# Side-chain swaps in a minibinder against a histidine phosphatase family protein

This site posed a problem of mixed chemistry. Aromatic side chains lay among arginines, histidines and other polar groups, mostly on loops, so a partner had to cover nonpolar surface while satisfying the charges and hydrogen-bonding groups beside it. The target was a histidine phosphatase family protein from Sphingomonadales, possibly a single domain of it, and the binder was a helical miniprotein of 90 residues.

Target sequence: MRRRAVLAFTAALLTAGCAGTPAPQTIYVIRHLDTPEGVKDARLTSTGEARAQALVRWFGGKKLAAIYATPFARTRQTAAPLARERGLQPIDYDWTDAARLVEAVRVQPGDVLIVGHSNTVPEIVERFGGQRPAPLVHVDFGDLWLVREGRSERVKIEP

Starting binder: MLEEFLKKRNLTEDEKKFLKELYKNMDKFVKNAKEVPREEVGKFFRELMKKNPQFGSLAAAFYGFFSKVPEGDSKEVREVLDVIADVLAQ

Structure prediction before any mutation:
């Protein structure tokens, strides 16, 4: 008698918990894509544009509530193909204030993409609870970080 | 001097830290610029030099340039701030 009652309670709790739990937010973080070195307000190279299209393909049917970029051509161009495909306008953020970015992203109703810079991406990943990535150097393009529930994963977006 | 410094491709971590502090404060002053007193700009640069004695000559060069912020020549000042932002946000 006690074993059957315990199993019934356990099954009911598991069912109720699964049905009522909101999905955790995934934060996607990427540096702006390929640019020439040493150019003021650089635009993407042809490789960078191809990689931005590859980013759209990688996302596929994954839903996004928002896309964040900084006020530079290179981050806006990185975001633009995916933003157009999803009918989103990228939201500008202050690249010098990652704490404010975190606050803004936390109120979004779903997953987000953040397009940043080699000097900001490691901190952004860490602030969302991922393991801080190694420092990025100029040639490091295409690393997409997926941060969810205090864990991070890296995938390489190939052009 | 400033143009040559801002064309550097490989800044040290100390140079990046110095420029980030400079950028954040000057961007803030420019965005609120109608009535920023010269004394406030001077005070900021004195504290910046105190914190960063290794950059004294560079800070003095920037001070000479940015001391004009309350005078309203915002285009040239904004252009320099934009270059600093490009150098930092790689």
């Amino acid at each position: 008698m006690r074993r059957r009652a315990v199993l019934a309670f356990t099954a009911a709790l598991l069912t109720a918990g699964c049905a009522g739990t909101p999905a955790p937010q995934t934060i996607y973080v990427i540096r702006h894509l390929d640019t020439p070195e040493g150019v003021k307000d650089a635009r993407l190279t042809s490789t960078g544009e191809a990689r931005a299209q590859a980013l759209v393909r990688w996302f596929g049917g994954k839903k996004l509530a928002a896309i964040y970029a900084t006020p530079f051509a290179r981050t806006r161009q990185t975001a633009a193909p995916l933003a157009r495909e999803r009918g989103l306008q990228p939201i500008d953020y202050d690249w010098t204030d990652a704490a404010r970015l975190v606050e803004a992203v936390r109120v979004q109703p779903g997953d987000v993409l953040i397009v940043g810079h080699s000097n900001t991406v490691p901190e952004i990943v860490e602030r969302f609870g991922g393991q801080r990535p190694a420092p990025l150097v100029h040639v490091d393009f295409g690393d997409l970080w997926l941060v969810r529930e205090g864990r991070s994963e890296r995938v390489k977006i190939e052009p | 001097m400033l143009e040559e410094f801002l064309k550097k491709r490989n800044l040290t971590e100390d140079e990046k830290k110095f420029l980030k502090e400079l950028y954040k404060n000057m961007d803030k002053f420019v965005k609120n610029a109608k009535e920023v007193p010269r004394e406030e700009v001077g005070k900021f640069f004195r504290e910046l030099m105190k914190k960063n004695p290794q950059f004294g000559s560079l800070a003095a060069a920037f001070y000479g340039f940015f001391s004009k912020v309350p005078e309203g020549d915002s285009k040239e000042v904004r252009e320099v701030l934009d270059v600093i932002a490009d150098v930092l946000a790689q």

All structures and binding outcomes here were predicted by computation, and none was measured.

In the starting model, the binder's K20 and Y23, on helix 2, rested on target T96, with Y23 also reaching target W95. The other main contacts came from helix 5 and the C-terminal loop. Each step swapped binder residues in the running best, initially this design, and was compared with it.

## Step 1: A85K

The predicted interaction between the target and the A85K variant suffered. Binder A85, on helix 5, had packed against target F72 and W95, and with lysine there the binder could not be placed reliably. A long, charged side chain probably suited this aromatic surface less well than a methyl group. The swap was dropped.

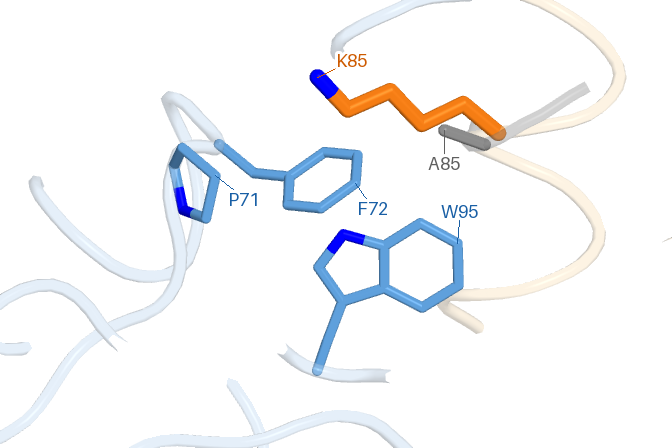
A85K near target P71, F72 and W95, with the old side chain in gray, the new one in orange and target residues in blue. The close-ups each come from a single predicted structure, whose polar contacts are dashed; the text counts only contacts that most of the models share.

## Step 2: K24V, D86N and L88A

Scoring K24V, D86N and L88A together suggested poorer binding, and they were discarded. Binder K24 had only grazed target T96. On helix 5, D86 had formed a salt bridge with target R74, and L88 had packed on target W95. The variant's pose was uncertain. Losing either the charge or the nonpolar bulk could have been responsible.

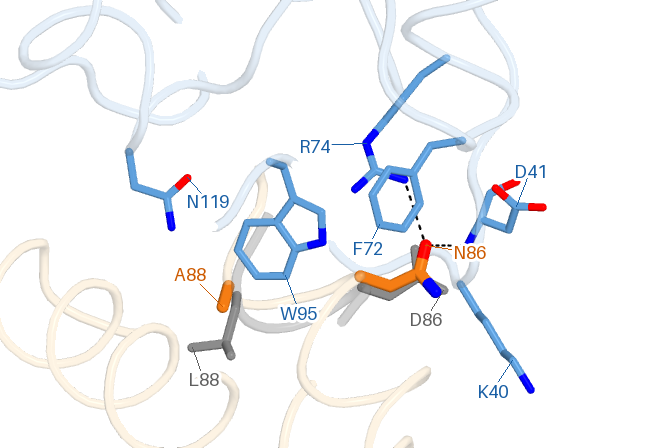
D86N and L88A with target K40, D41, F72, R74, W95 and N119.

## Step 3: A89R

A89R was predicted to be strongly unfavorable for binding and was rejected. Binder A89, in the terminal loop, had nestled against target F72, W95 and H117 while its backbone hydrogen-bonded to target R74 and H117. No dependable arrangement emerged with arginine, which plausibly brought too much length and a positive charge close to R74.

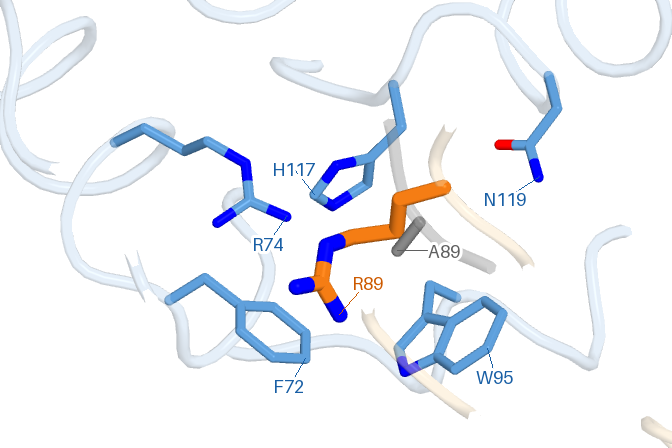
A89R with target F72, R74, W95, H117 and N119.

## Step 4: K24T, V83K and A89Y

The modelled interaction with the K24T, V83K and A89Y variant suffered badly, leaving the running best unchanged. Binder K24 and V83 had made only glancing contact with target T96 and K40, respectively. Tyrosine may have crowded the recess around binder position 89, or the new lysine may have repelled K40, but without a trustworthy pose or separate swaps the cause stayed open.

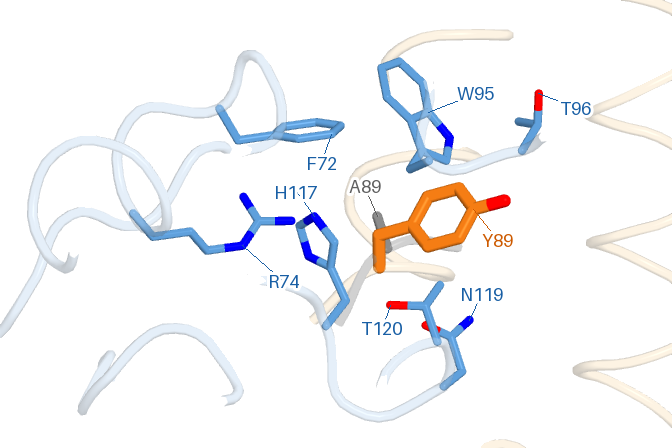
A89Y with target F72, R74, W95, T96 and H117.

## Step 5: Q90M

Scoring Q90M suggested weaker binding, so glutamine stayed. The binder's last residue had hydrogen-bonded through its backbone to target R31 and H32, and methionine left the complex poorly defined. Backbone bonds alone did not explain this, although a nonpolar side chain may have suited these polar surroundings less well.

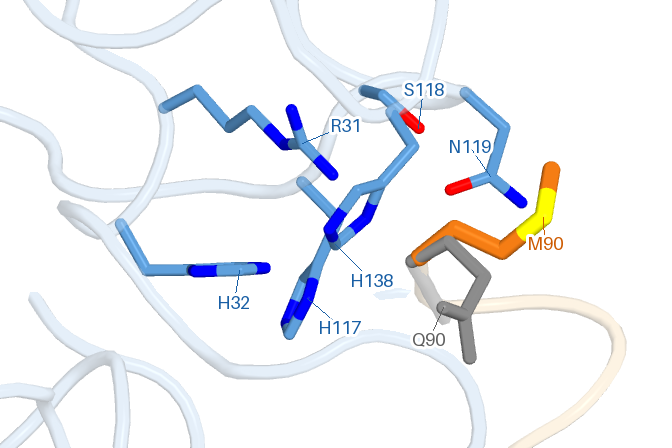
Q90M with target R31, H32, H117, S118 and N119.

## Step 6: L88N, A89W and Q90L

Together, L88N, A89W and Q90L were computed to be unfavorable and were set aside. They placed a polar amide where binder L88 had met target W95, a large ring in place of the compact A89, and a hydrocarbon at the polar terminus. No convincing pose remained, and any of these changes might have contributed.

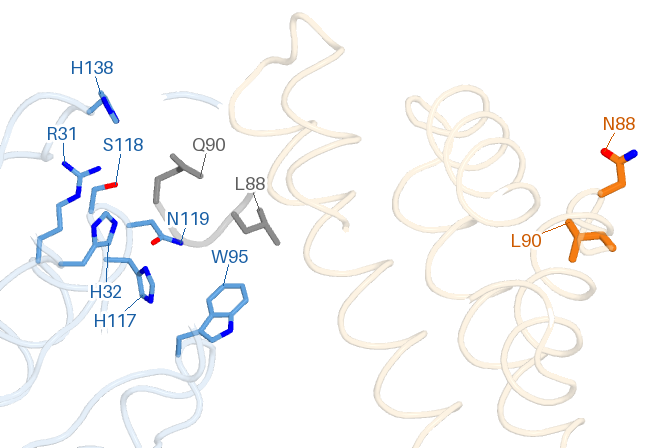
Q90L and L88N, with the variant laid onto the earlier pose, near target R31, H32, W95 and N119.

## Step 7: E79G

The predicted interaction with the E79G variant was essentially unaffected. Binder E79, on helix 5, had just brushed target K40, and glycine made no lasting contact. The acid apparently contributed little, despite the opposite charge nearby. The starting design remained the running best.

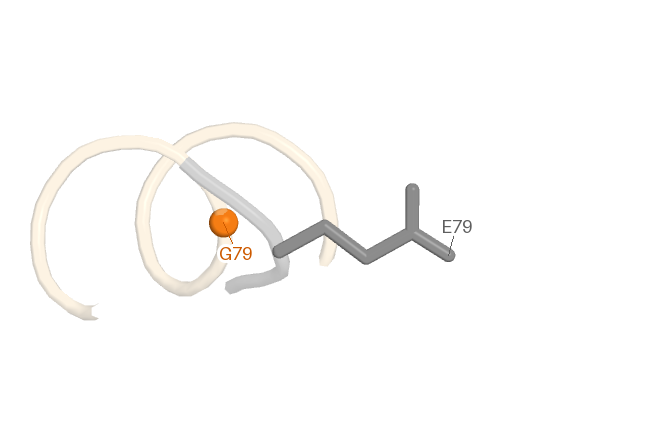
E79G, with no target residue close enough to be drawn.

## Step 8: V83T and A89L

Scoring V83T with A89L suggested better binding, and the pair became the running best. Threonine, similar in shape to valine but bearing a hydroxyl, turned a marginal contact with target K40 into a hydrogen bond. Binder L89 still packed on target F72, W95 and H117, keeping the backbone bond to R74 but losing that to H117. Binder Q90 gained a backbone bond to target N119. The threonine offered a plausible explanation, though it was not tested alone.

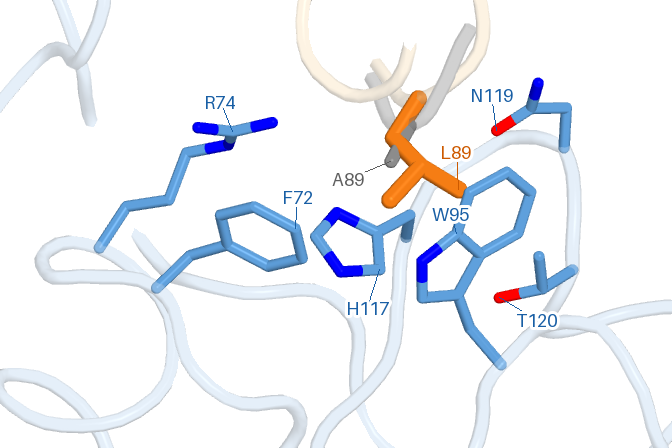
A89L with target F72, R74, W95, H117 and N119.

## Step 9: K24F, P53L and F65E

K24F, P53L and F65E were jointly predicted to favor binding, and all were carried forward. The pose shifted, and binder helix 2 gave up its contacts: position 24 and K20 left target T96, and Y23 left both W95 and T96. Binder L53, in a loop, lightly touched target P135, L136 and V137, while position 65, on helix 4, had no persistent contact before or after.

Elsewhere, binder R46 settled against target G38, and binder S57 gained packing on target E123 and a backbone-to-backbone bond with N119. The benefit probably came from this repositioning, which could not be assigned to one swap.

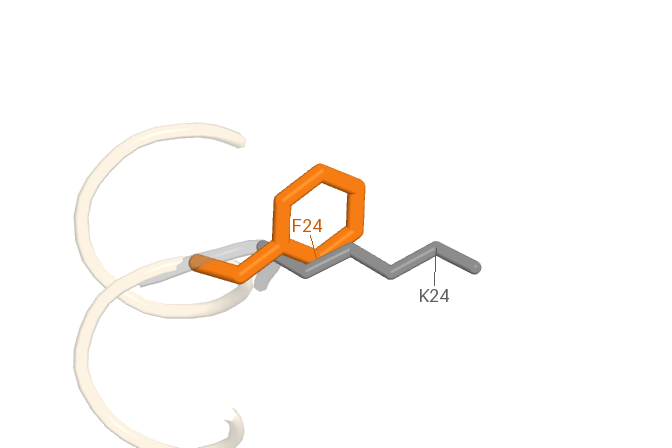
K24F, with the old binder laid onto the new pose and no target residue close enough to be drawn.

## Step 10: R46S, T83A and L89A

The computed interaction with the R46S, T83A and L89A variant suffered severely, and the set was rejected. All three binder side chains shrank: R46, on helix 3, had lain against target G38, T83 had hydrogen-bonded to target K40, and L89 had occupied the aromatic recess. The binder's position became uncertain, and this step alone could not apportion the loss.

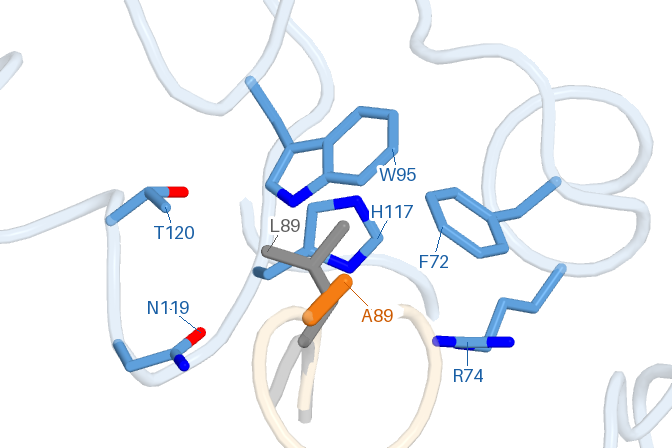
L89A with target F72, R74, W95, H117 and T120.

## Step 11: G56P

Scoring G56P suggested poorer binding, and glycine was retained. Binder G56, on helix 4, had only skimmed target N119, whereas proline packed on it and made a backbone hydrogen bond. However, binder S57 lost its contacts with target N119 and E123, and T83 lost its bond to target K40. The rigid ring may have displaced more useful interactions than it supplied.

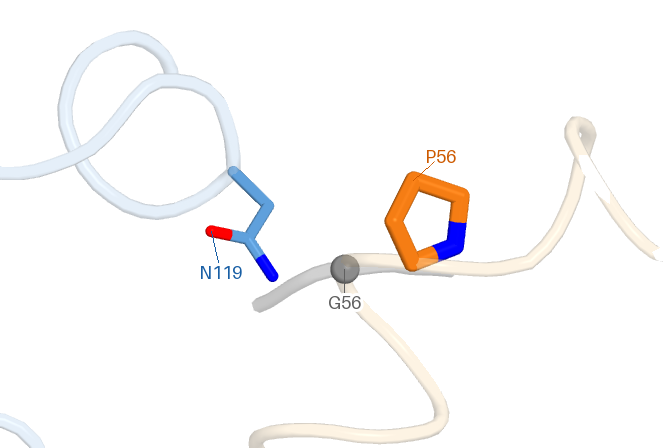
G56P beside target N119.

## Step 12: L89F

L89F was predicted to be unfavorable and was not kept. Phenylalanine extended the packing to target T96 and T120 and restored the backbone bond to target H117. Yet binder A60 and Y63 came away from target W95, and binder Q90 lost a backbone bond to target S118. The ring seemed to fit at its neighbors' expense.

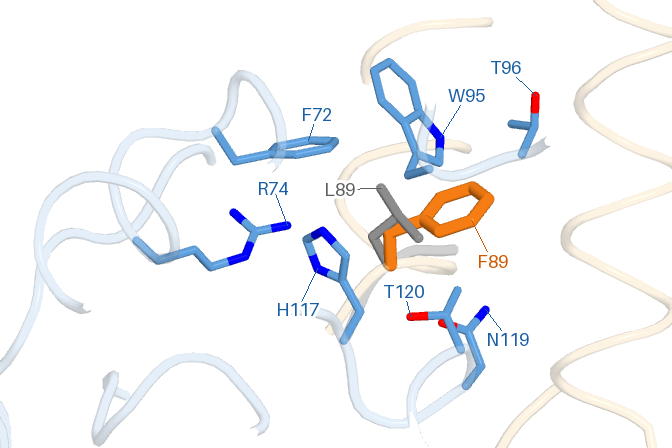
L89F with target F72, W95, T96, H117 and T120.

## Step 13: L89A

The modelled interaction with the L89A variant benefited greatly, making it the running best. Alanine kept the packing on target F72, W95 and H117 and regained the backbone bond to H117. Binder L88 gained packing on target W95, although Q90 lost backbone bonds to target S118 and N119. The smaller side chain probably let the terminus seat better.

This result implicated R46S, T83A or their combination with alanine in step 10. It also suggested that leucine had merely been tolerated in step 8, although the pose had since changed.

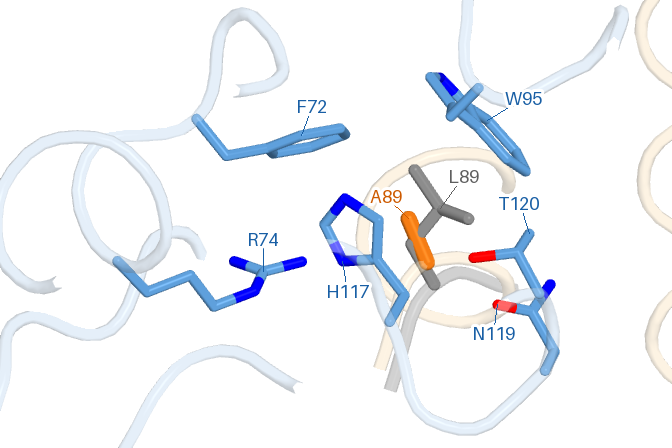
L89A with target F72, R74, W95, H117 and N119.

## Step 14: A61T

Scoring A61T suggested unchanged binding, so the running best stood. Alanine and threonine at this position on binder helix 4 both made only faint contact with target T96, and the added hydroxyl apparently found no useful partner.

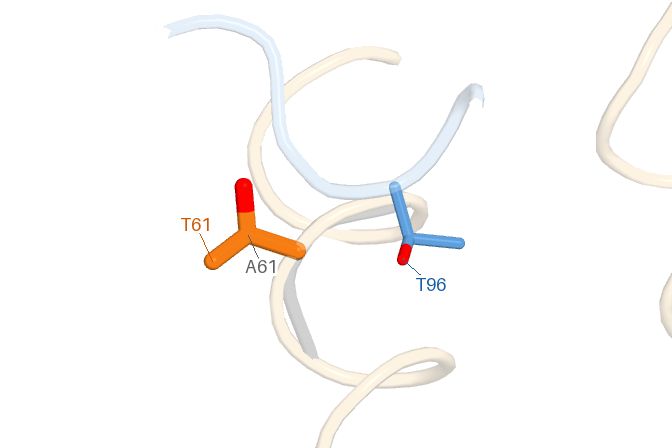
A61T beside target T96.

## Step 15: G56K

G56K was predicted to be strongly unfavorable and was discarded. Where glycine had hardly met target N119, lysine packed on it and hydrogen-bonded to target S118 and the backbone of L136. These added contacts did not explain the decline. As proline had also fared worse, the position may have needed glycine's small size or backbone freedom.

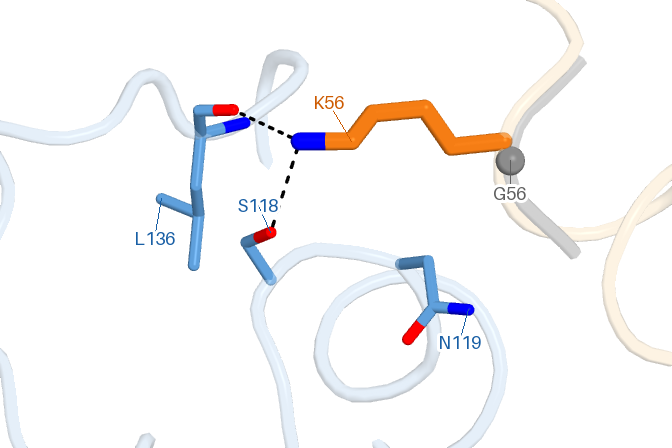
G56K with target S118, N119 and L136.

## The final design

The best design overall came from step 13. It differed from the start by K24F, P53L, F65E and V83T, had a confidently modelled interface, and was predicted to bind far better.

Final binder: MLEEFLKKRNLTEDEKKFLKELYFNMDKFVKNAKEVPREEVGKFFRELMKKNLQFGSLAAAFYGEFSKVPEGDSKEVREVLDTIADVLAQ

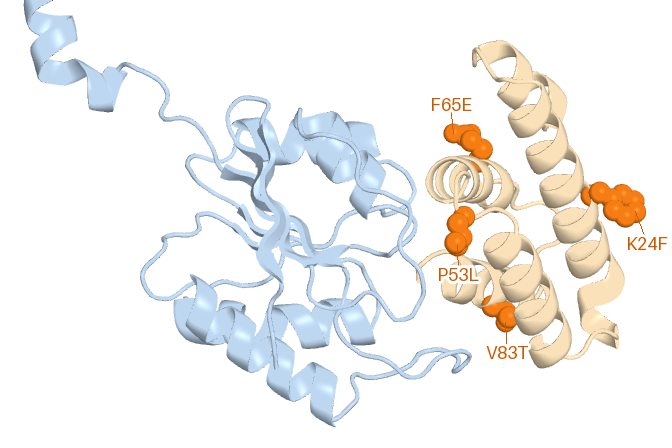
The final complex, with the target in pale blue, the binder in pale orange and side chains that differ from the start as orange spheres.

## What the target wants from a binder

The predictions favored compact nonpolar packing on target F72, W95 and H117. Binder A89 met all three, while A60, Y63, A85 and L88 also covered W95. Alanine was preferred to leucine or arginine at position 89, where phenylalanine also trailed leucine, and to lysine at 85.

Around this core, the favored design offered polar partners. Binder D86 paired with target R74, K50 with target E37, and the T83 hydroxyl with target K40. Binder S57 hydrogen-bonded to target N119 and R132, and R46 lay against target G38, though none of these binder residues was tested alone. The binder's terminal backbone bonded to target R31, H32, R74, H117, S118 and N119, and glutamine was favored over methionine at position 90.

Binder positions 61 and 79 tolerated the swaps tried. The predictions argued against bulk at 89, positive charge beside the target's aromatic rings, and proline or lysine in place of binder G56, even where a larger side chain added contacts of its own.